Designing a minibinder against a bacterial CBS domain protein

The chemical problem at this site is that exposed hydrophobic side chains, mostly on loops, lie among charged residues and open backbone groups. A binder has to cover the greasy parts without leaving polar atoms buried and unpaired. The target was a bacterial CBS domain containing membrane protein, possibly just one domain of it.

Target sequence: MIANNQCGIFSSSSVELTKDDILSAMKSISGYIDITPSDFQEIYKIAFRHAIERLSRLVKAEDIMTRDVVSVAQDTLLSETAAIMEAANVSGVPVVDGDNFIMGIISEKDFLEKMGGKKNGSFMGVIAECLSNRGCVAMPIREKSAKDVMTFPVITAQRSNTISELSKMLAEHQINRIPVVDGKGRLVGIVSRGDIVESYCAKVF

Starting 74-residue minibinder: PSKEEIVEMLMEEVRELIREIRREAGGRMTEFLNMAERYIDEYDGSQDIDAVIKNLRSNIYLLRQRLEYIRRNR

The two are predicted to dock like this:
């Protein structure tokens, strides 16, 4: 079975090499190599780290972003927003106005917080609250729209942001997706953690 | 400067940007500006100050983009 996750495990720990991998690589080089397999492995680890660091600085948001962005309007009902998110299999959608300017972002967390009434609520937390009360906690948000529950202000990236910068922004703000905007603030794309991971796979291999 | 002083400086910049956009927008972007203003009006010091600083900087960034757009499309 070919593991699709091989590309997704790039980290500062790097890919582990076996002695057989090292020896096979050394045998593939024409000419004489006057270094040990251990030295060869060290050189490879350093070179690989340099390649990853270079990629982190050269690859930009515009190179990896999803351009066909699933978004909602500020007046879209939350029921419609949830259906759109389910149909597109996304955990967050940008909210835009009529001129495609970014207004905010709605995540699954935003829904859970409004339904359960507590920060960082979970799905099972909402279920527990519903079962404990005599009514569904979702009733208060049935008539609300995207603008009523979206995260504002929204953290955005520019086309020119590097994947190193994007990774940092996602971690610092504890978010999984970041909208990409043009110089006017109009939505032009979205980058997920998965997009960053896949970019390393596509560029390294 | 202290983090509280940074917050006050950023909030004043947000207020100034909102006033400037309102002068120039001719009634456009009212909902966006109201949301930006509400964010700073709701600050009472109980919030996570590092998160507030980050959000205020994002607010300023979005406001500056809108102001630039309005000025280019007069």
């Amino acid at each position: 079975m070919i593991a699709n996750n091989q590309c997704g495990i790039f980290s500062s720990s790097s890919v582990e090499l076996t002695k057989d991998d090292i020896l096979s690589a050394m045998k593939s080089i024409s000419g004489y190599i006057d270094i040990t397999p251990s030295d060869f492995q060290e050189i490879y680890k350093i070179a690989f780290r340099h390649a990853i660091e270079r990629l982190s600085r050269l690859v930009k948001a515009e190179d990896i972003m999803t351009r066909d962005v699933v978004s909602v309007a500020q007046d879209t009902l939350l029921s419609e927003t949830a259906a759109i998110m389910e149909a597109a299999n996304v955990s967050g959608v940008p909210v835009v106005d009529g001129d495609n300017f970014i207004m905010g972002i709605i995540s699954e967390k935003d829904f859970l917080e409004k339904m359960g009434g507590k920060k960082n609520g979970s799905f099972m937390g909402v279920i527990a609250e519903c079962l404990s009360n005599r009514g569904c906690v979702a009733m208060p948000i049935r008539e609300k729209s995207a603008k009523d529950v979206m995260t504002f202000p929204v953290i955005t990236a520019q086309r020119s942001n590097t994947i190193s910068e994007l990774s940092k922004m996602l971690a610092e703000h504890q978010i999984n997706r970041i909208p990409v905007v043009d110089g006017k603030g109009r939505l032009v794309g979205i980058v997920s953690r998965g997009d960053i991971v896949e970019s390393y796979c596509a560029k390294v291999f | 400067p202290s983090k509280e002083e940074i917050v006050e400086m950023l909030m004043e910049e947000v207020r100034e940007l909102i006033r400037e956009i309102r002068r120039e927008a001719g009634g456009r972007m009212t909902e966006f500006l109201n949301m930006a203003e509400r964010y700073i009006d709701e600050y009472d010091g109980s919030q996570d100050i590092d998160a507030v600083i980050k959000n205020l900087r994002s607010n300023i960034y979005l406001l500056r983009q809108r102001l630039e757009y309005i000025r280019r499309n007069r």

All structures and outcomes here were predicted by computer, and none has been tested experimentally.

The binder met the target through its second and third helices. Mutations always refer to the binder, and each mutant was compared with the parent sequence, meaning the best design at that point.

Y61W replaced a helix 3 tyrosine that hydrogen-bonded to target Gln158. Set against the parent sequence, this mutant was predicted to be an equivalent binder. Trp61 lay against target Val181 and Gly185, so new packing may have roughly paid for the lost hydrogen bond. The parent kept its tyrosine.

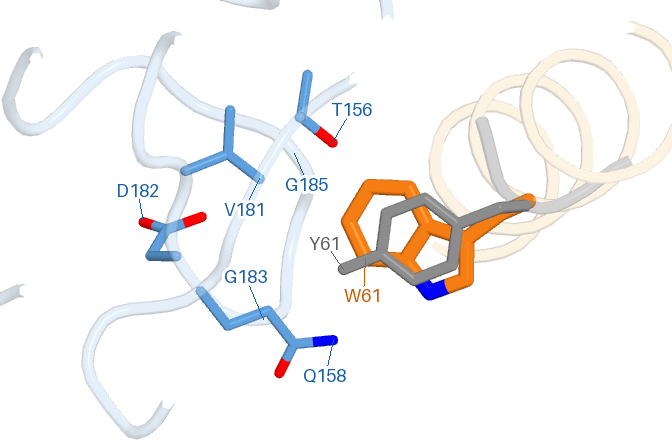
Y61W near target Gln158, Val181 and Gly185, with the old side chain in gray, the new one in orange and target residues in blue. These views use one predicted model apiece and draw its polar contacts as dashes; the text goes by what most predictions agree on, which may be fewer bonds.

Q65A, one turn along, removed a glutamine that hydrogen-bonded to the backbone of target Asp182. The predicted consequence was strengthened binding. Ala65 rested on target Lys184, binder Tyr61 switched from target Gln158 to the vacated backbone, and binder Lys54 gained a salt bridge to target Glu172. A small side chain probably let the helix settle better against this loop. Q65A was carried forward.

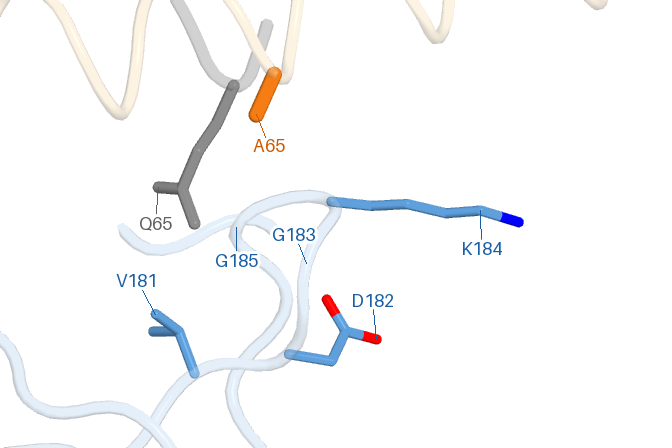
Q65A beside target Asp182, Gly183 and Lys184.

R66E reversed the charge of a helix 3 arginine that leaned on target Phe101 and hydrogen-bonded to the backbone of target Ile102. It was a large loss for predicted binding, and the binder could no longer be placed reliably. Glutamate cannot donate that hydrogen bond and may have been repelled by nearby target Asp97.

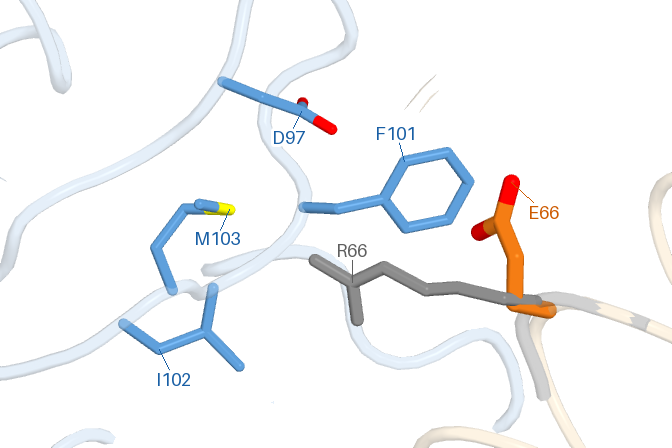
R66E laid onto the earlier design's pose, with target Asp97, Phe101 and Ile102.

Y61W was then tried in the Ala65 background, where the tyrosine bonded to the backbone of target Asp182. What it did, basically, was boost modelled binding. The indole contacted target Gln158, Val181 and Gly183. Binder Lys54 lost its salt bridge, but a like-charge approach between binder Arg72 and target Lys184 also disappeared. Perhaps the alanine left room for the larger ring, which would explain why the same mutation had been neutral before. Y61W joined the parent sequence.

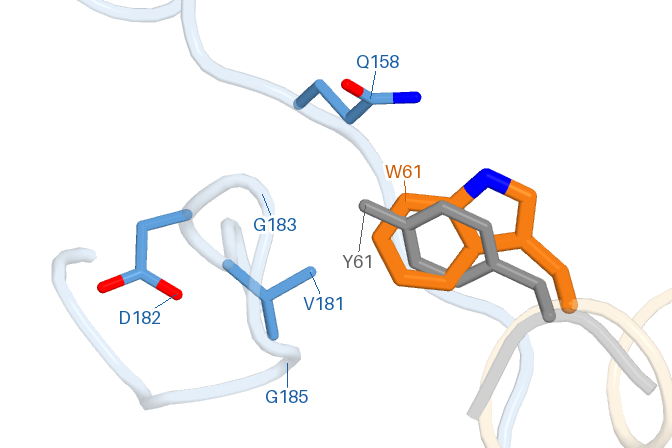
Y61W with target Gln158, Val181, Asp182 and Gly183.

F32D put an acid in place of a helix 2 ring that sat on target Met103 and Phe152. With it, the modelled complex seemed far more loosely bound, and no dependable pose emerged. The likely cost was pressing a charge against a hydrophobic patch while giving up the ring that had covered it.

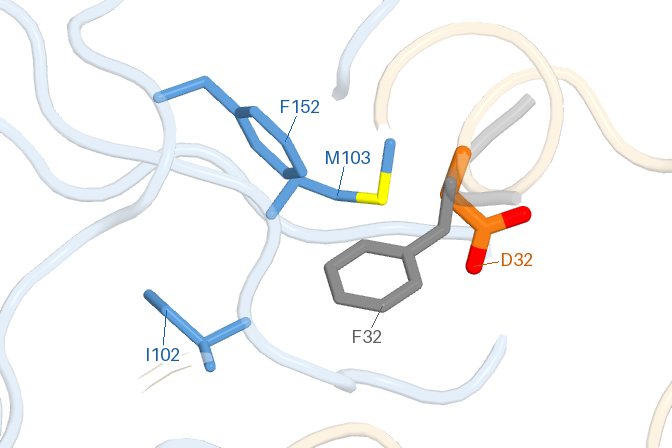
F32D laid onto the earlier design's pose, with target Met103 and Phe152.

M35Q/Y69S changed both contact helices. Met35 in helix 2 had touched target Met150 and Phe152, and Tyr69 in helix 3 had touched target Phe101 and Lys184. Honestly, the prediction looked like a big step backward. Gln35 kept target Met150 and bonded to the backbone of target Lys147, while Ser69 only grazed target Arg186. Both target phenylalanines lost a partner, which probably hurt, though the blame cannot be divided between the mutations.

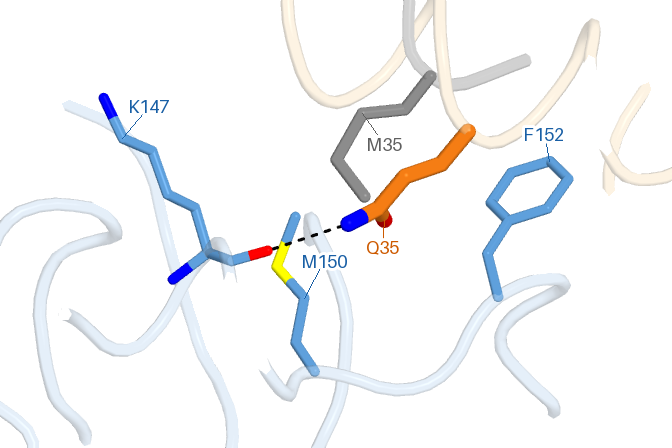
M35Q with target Lys147, Met150 and Phe152.

L62I swapped a helix 3 leucine, which rested on target Ile102, for its isomer. Compared with the parent sequence, this mutant was computed to be a weaker binder. Ile62 made only glancing contact with target Ile102 and Val154, suggesting that branching nearer the backbone put its bulk in a less useful place.

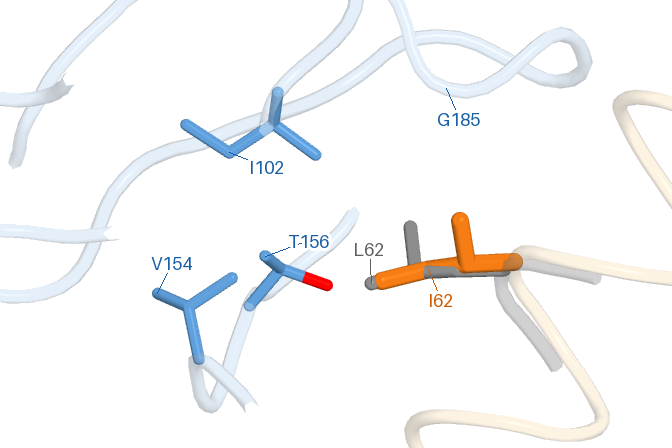
L62I with target Ile102 and Val154.

M35Y placed an aromatic ring where the helix 2 methionine met target Met150 and Phe152. The consequence in the model was greatly weakened binding. Tyr35 touched target Met150 and Lys147, hydrogen-bonding to the latter's backbone, but left target Phe152. Binder Arg72 also moved close to the like charge of target Lys184 again. The new hydrogen bond apparently could not replace methionine's fit.

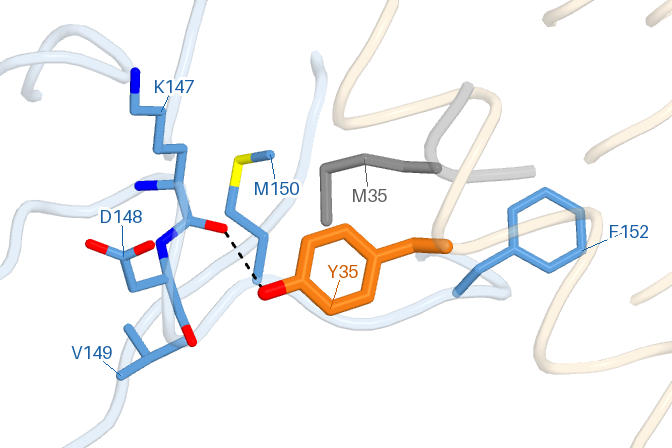
M35Y with target Lys147, Met150 and Phe152.

M35E/Y39L altered neighboring turns of helix 2, where Met35 covered target Met150 and Phe152 and Tyr39 lay on target Pro153. The pair was a heavy loss for predicted binding and left no trustworthy pose. A charge facing hydrophobic residues, the removal of a ring from the proline, or both could have been responsible.

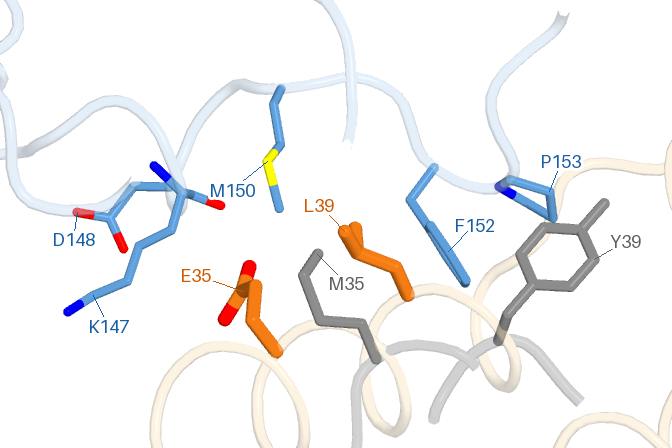
M35E/Y39L with target Met150, Phe152 and Pro153.

Y39W/N55I changed residues on helices 2 and 3 that both touched target Pro153. Basically, this sharply reduced computed binding. Both replacements still reached the proline, with Trp39 adding target Phe152 and Ile55 adding target His173. Elsewhere, binder Lys54 and Tyr69 lost their packing against target His173 and Lys184, respectively. The extra bulk may have shifted the binder, but the contacts do not explain so large a drop.

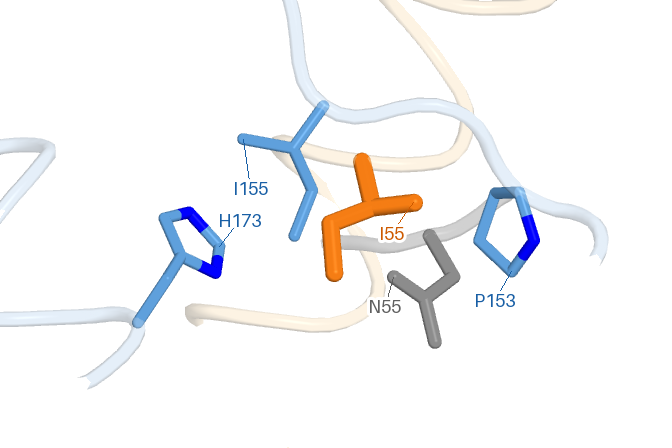
N55I with target Pro153, Ile155 and His173.

Y39I changed only the helix 2 tyrosine lying on target Pro153. With this mutation, the predicted complex seemed much more loosely bound, and its geometry became uncertain. Aromatic faces stack well on proline, and a short, branched side chain presumably could not substitute.

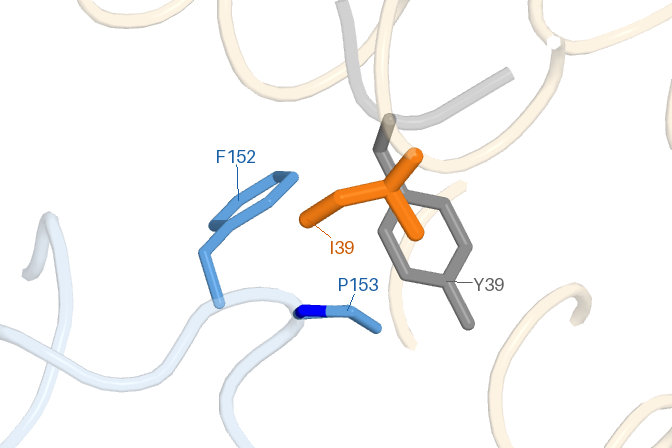
Y39I with target Phe152 and Pro153.

M35F put a ring with no hydroxyl at the helix 2 position touching target Met150 and Phe152. Frankly, the modelled mutant looked like a major step backward. Phe35 kept both partners and added target Lys147, so the contacts alone give no explanation. Taken with the tyrosine result, it suggests that this spot suits a slim, flexible side chain.

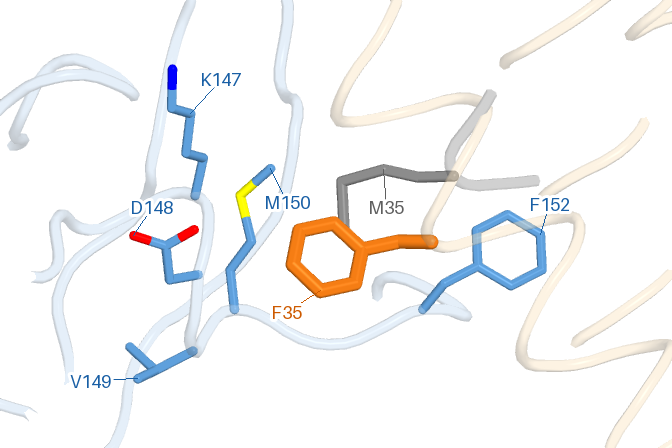
M35F with target Lys147, Met150 and Phe152.

F32V shrank the helix 2 residue spanning target Met103 and Phe152. Set against the parent sequence, it was a weaker binder in the prediction. Val32 reached only the methionine, and binder Trp61 lost contact with target Gln158. The penalty was milder than with aspartate, plausibly because valine preserved some hydrophobic cover.

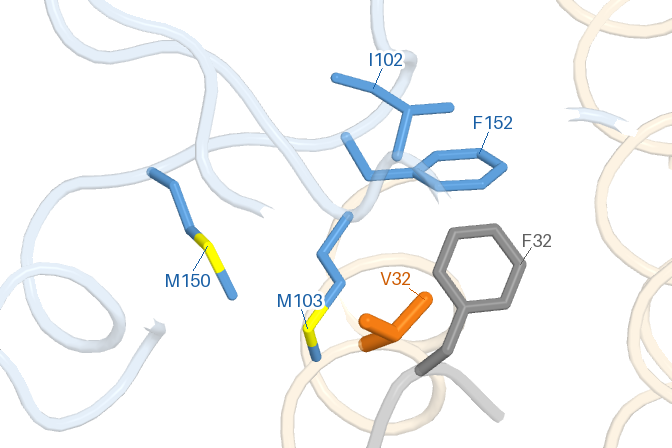
F32V with target Met103 and Phe152.

M29A/R72Q trimmed a loop methionine that touched target Phe101 and neutralized a helix 3 arginine with no consistent target partner. The expected consequence was strengthened binding. Ala29 made no lasting contact, Gln72 brushed target Lys184, and binder Lys54 regained its salt bridge to target Glu172. Removing a positive charge near the target lysine may have helped, but neither mutation was tested alone. Both were carried forward.

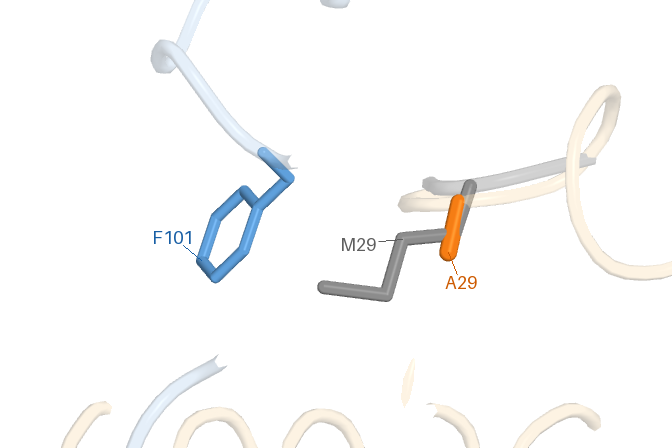
M29A with target Phe101.

E31D/R66H shortened two side chains. Glu31 in helix 2 had lain against target Met103 and Lys147, while Arg66 in helix 3 had rested on target Phe101 and formed a salt bridge with target Asp97. The pair was a severe loss for predicted binding, with no reliable placement of the binder. Histidine lacks arginine's reach and dependable charge, which fits the R66E result, although E31D may have contributed too.

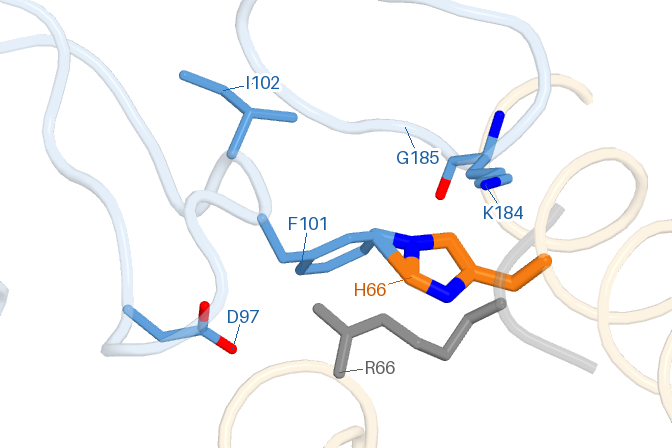
R66H with target Asp97, Phe101 and Ile102.

The best design overall was M29A/Y61W/Q65A/R72Q, which had a confidently modelled interface and was predicted to bind far better than the start.

Final sequence: PSKEEIVEMLMEEVRELIREIRREAGGRATEFLNMAERYIDEYDGSQDIDAVIKNLRSNIWLLRARLEYIRQNR

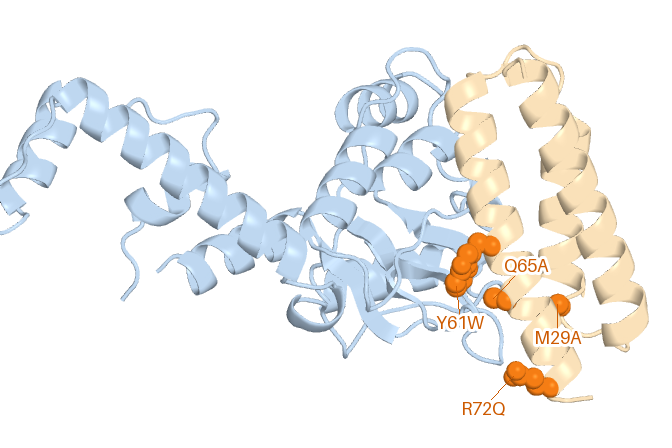
The final complex, with the target in pale blue, the binder in pale orange and the side chains changed by M29A/Y61W/Q65A/R72Q as orange spheres.

On binder helix 2, the predictions favor closely fitted hydrophobic cover: Phe32 across target Met103 and Phe152, flexible Met35 against target Met150 and Phe152, and the ring of Tyr39 on target Pro153. On helix 3, they favor Leu62 against target Ile102 and a long, positive Arg66 reaching target Asp97 and Phe101. Beside the target segment from Val181 to Lys184, they favor a small residue at binder position 65 and, once that is present, tryptophan at 61.

The favored design also has Lys54 paired with target Glu172, Tyr69 against target Phe101, Lys184 and Arg186, and Ala29 together with a neutral Gln72, though none of these contributions was isolated. The predictions argue against acids at binder positions 32 and 66, aromatic rings at 35, and beta-branched replacements at 32, 39 and 62. They also caution against simply adding contacts, since bulkier side chains sometimes touched more of the target and still fared much worse.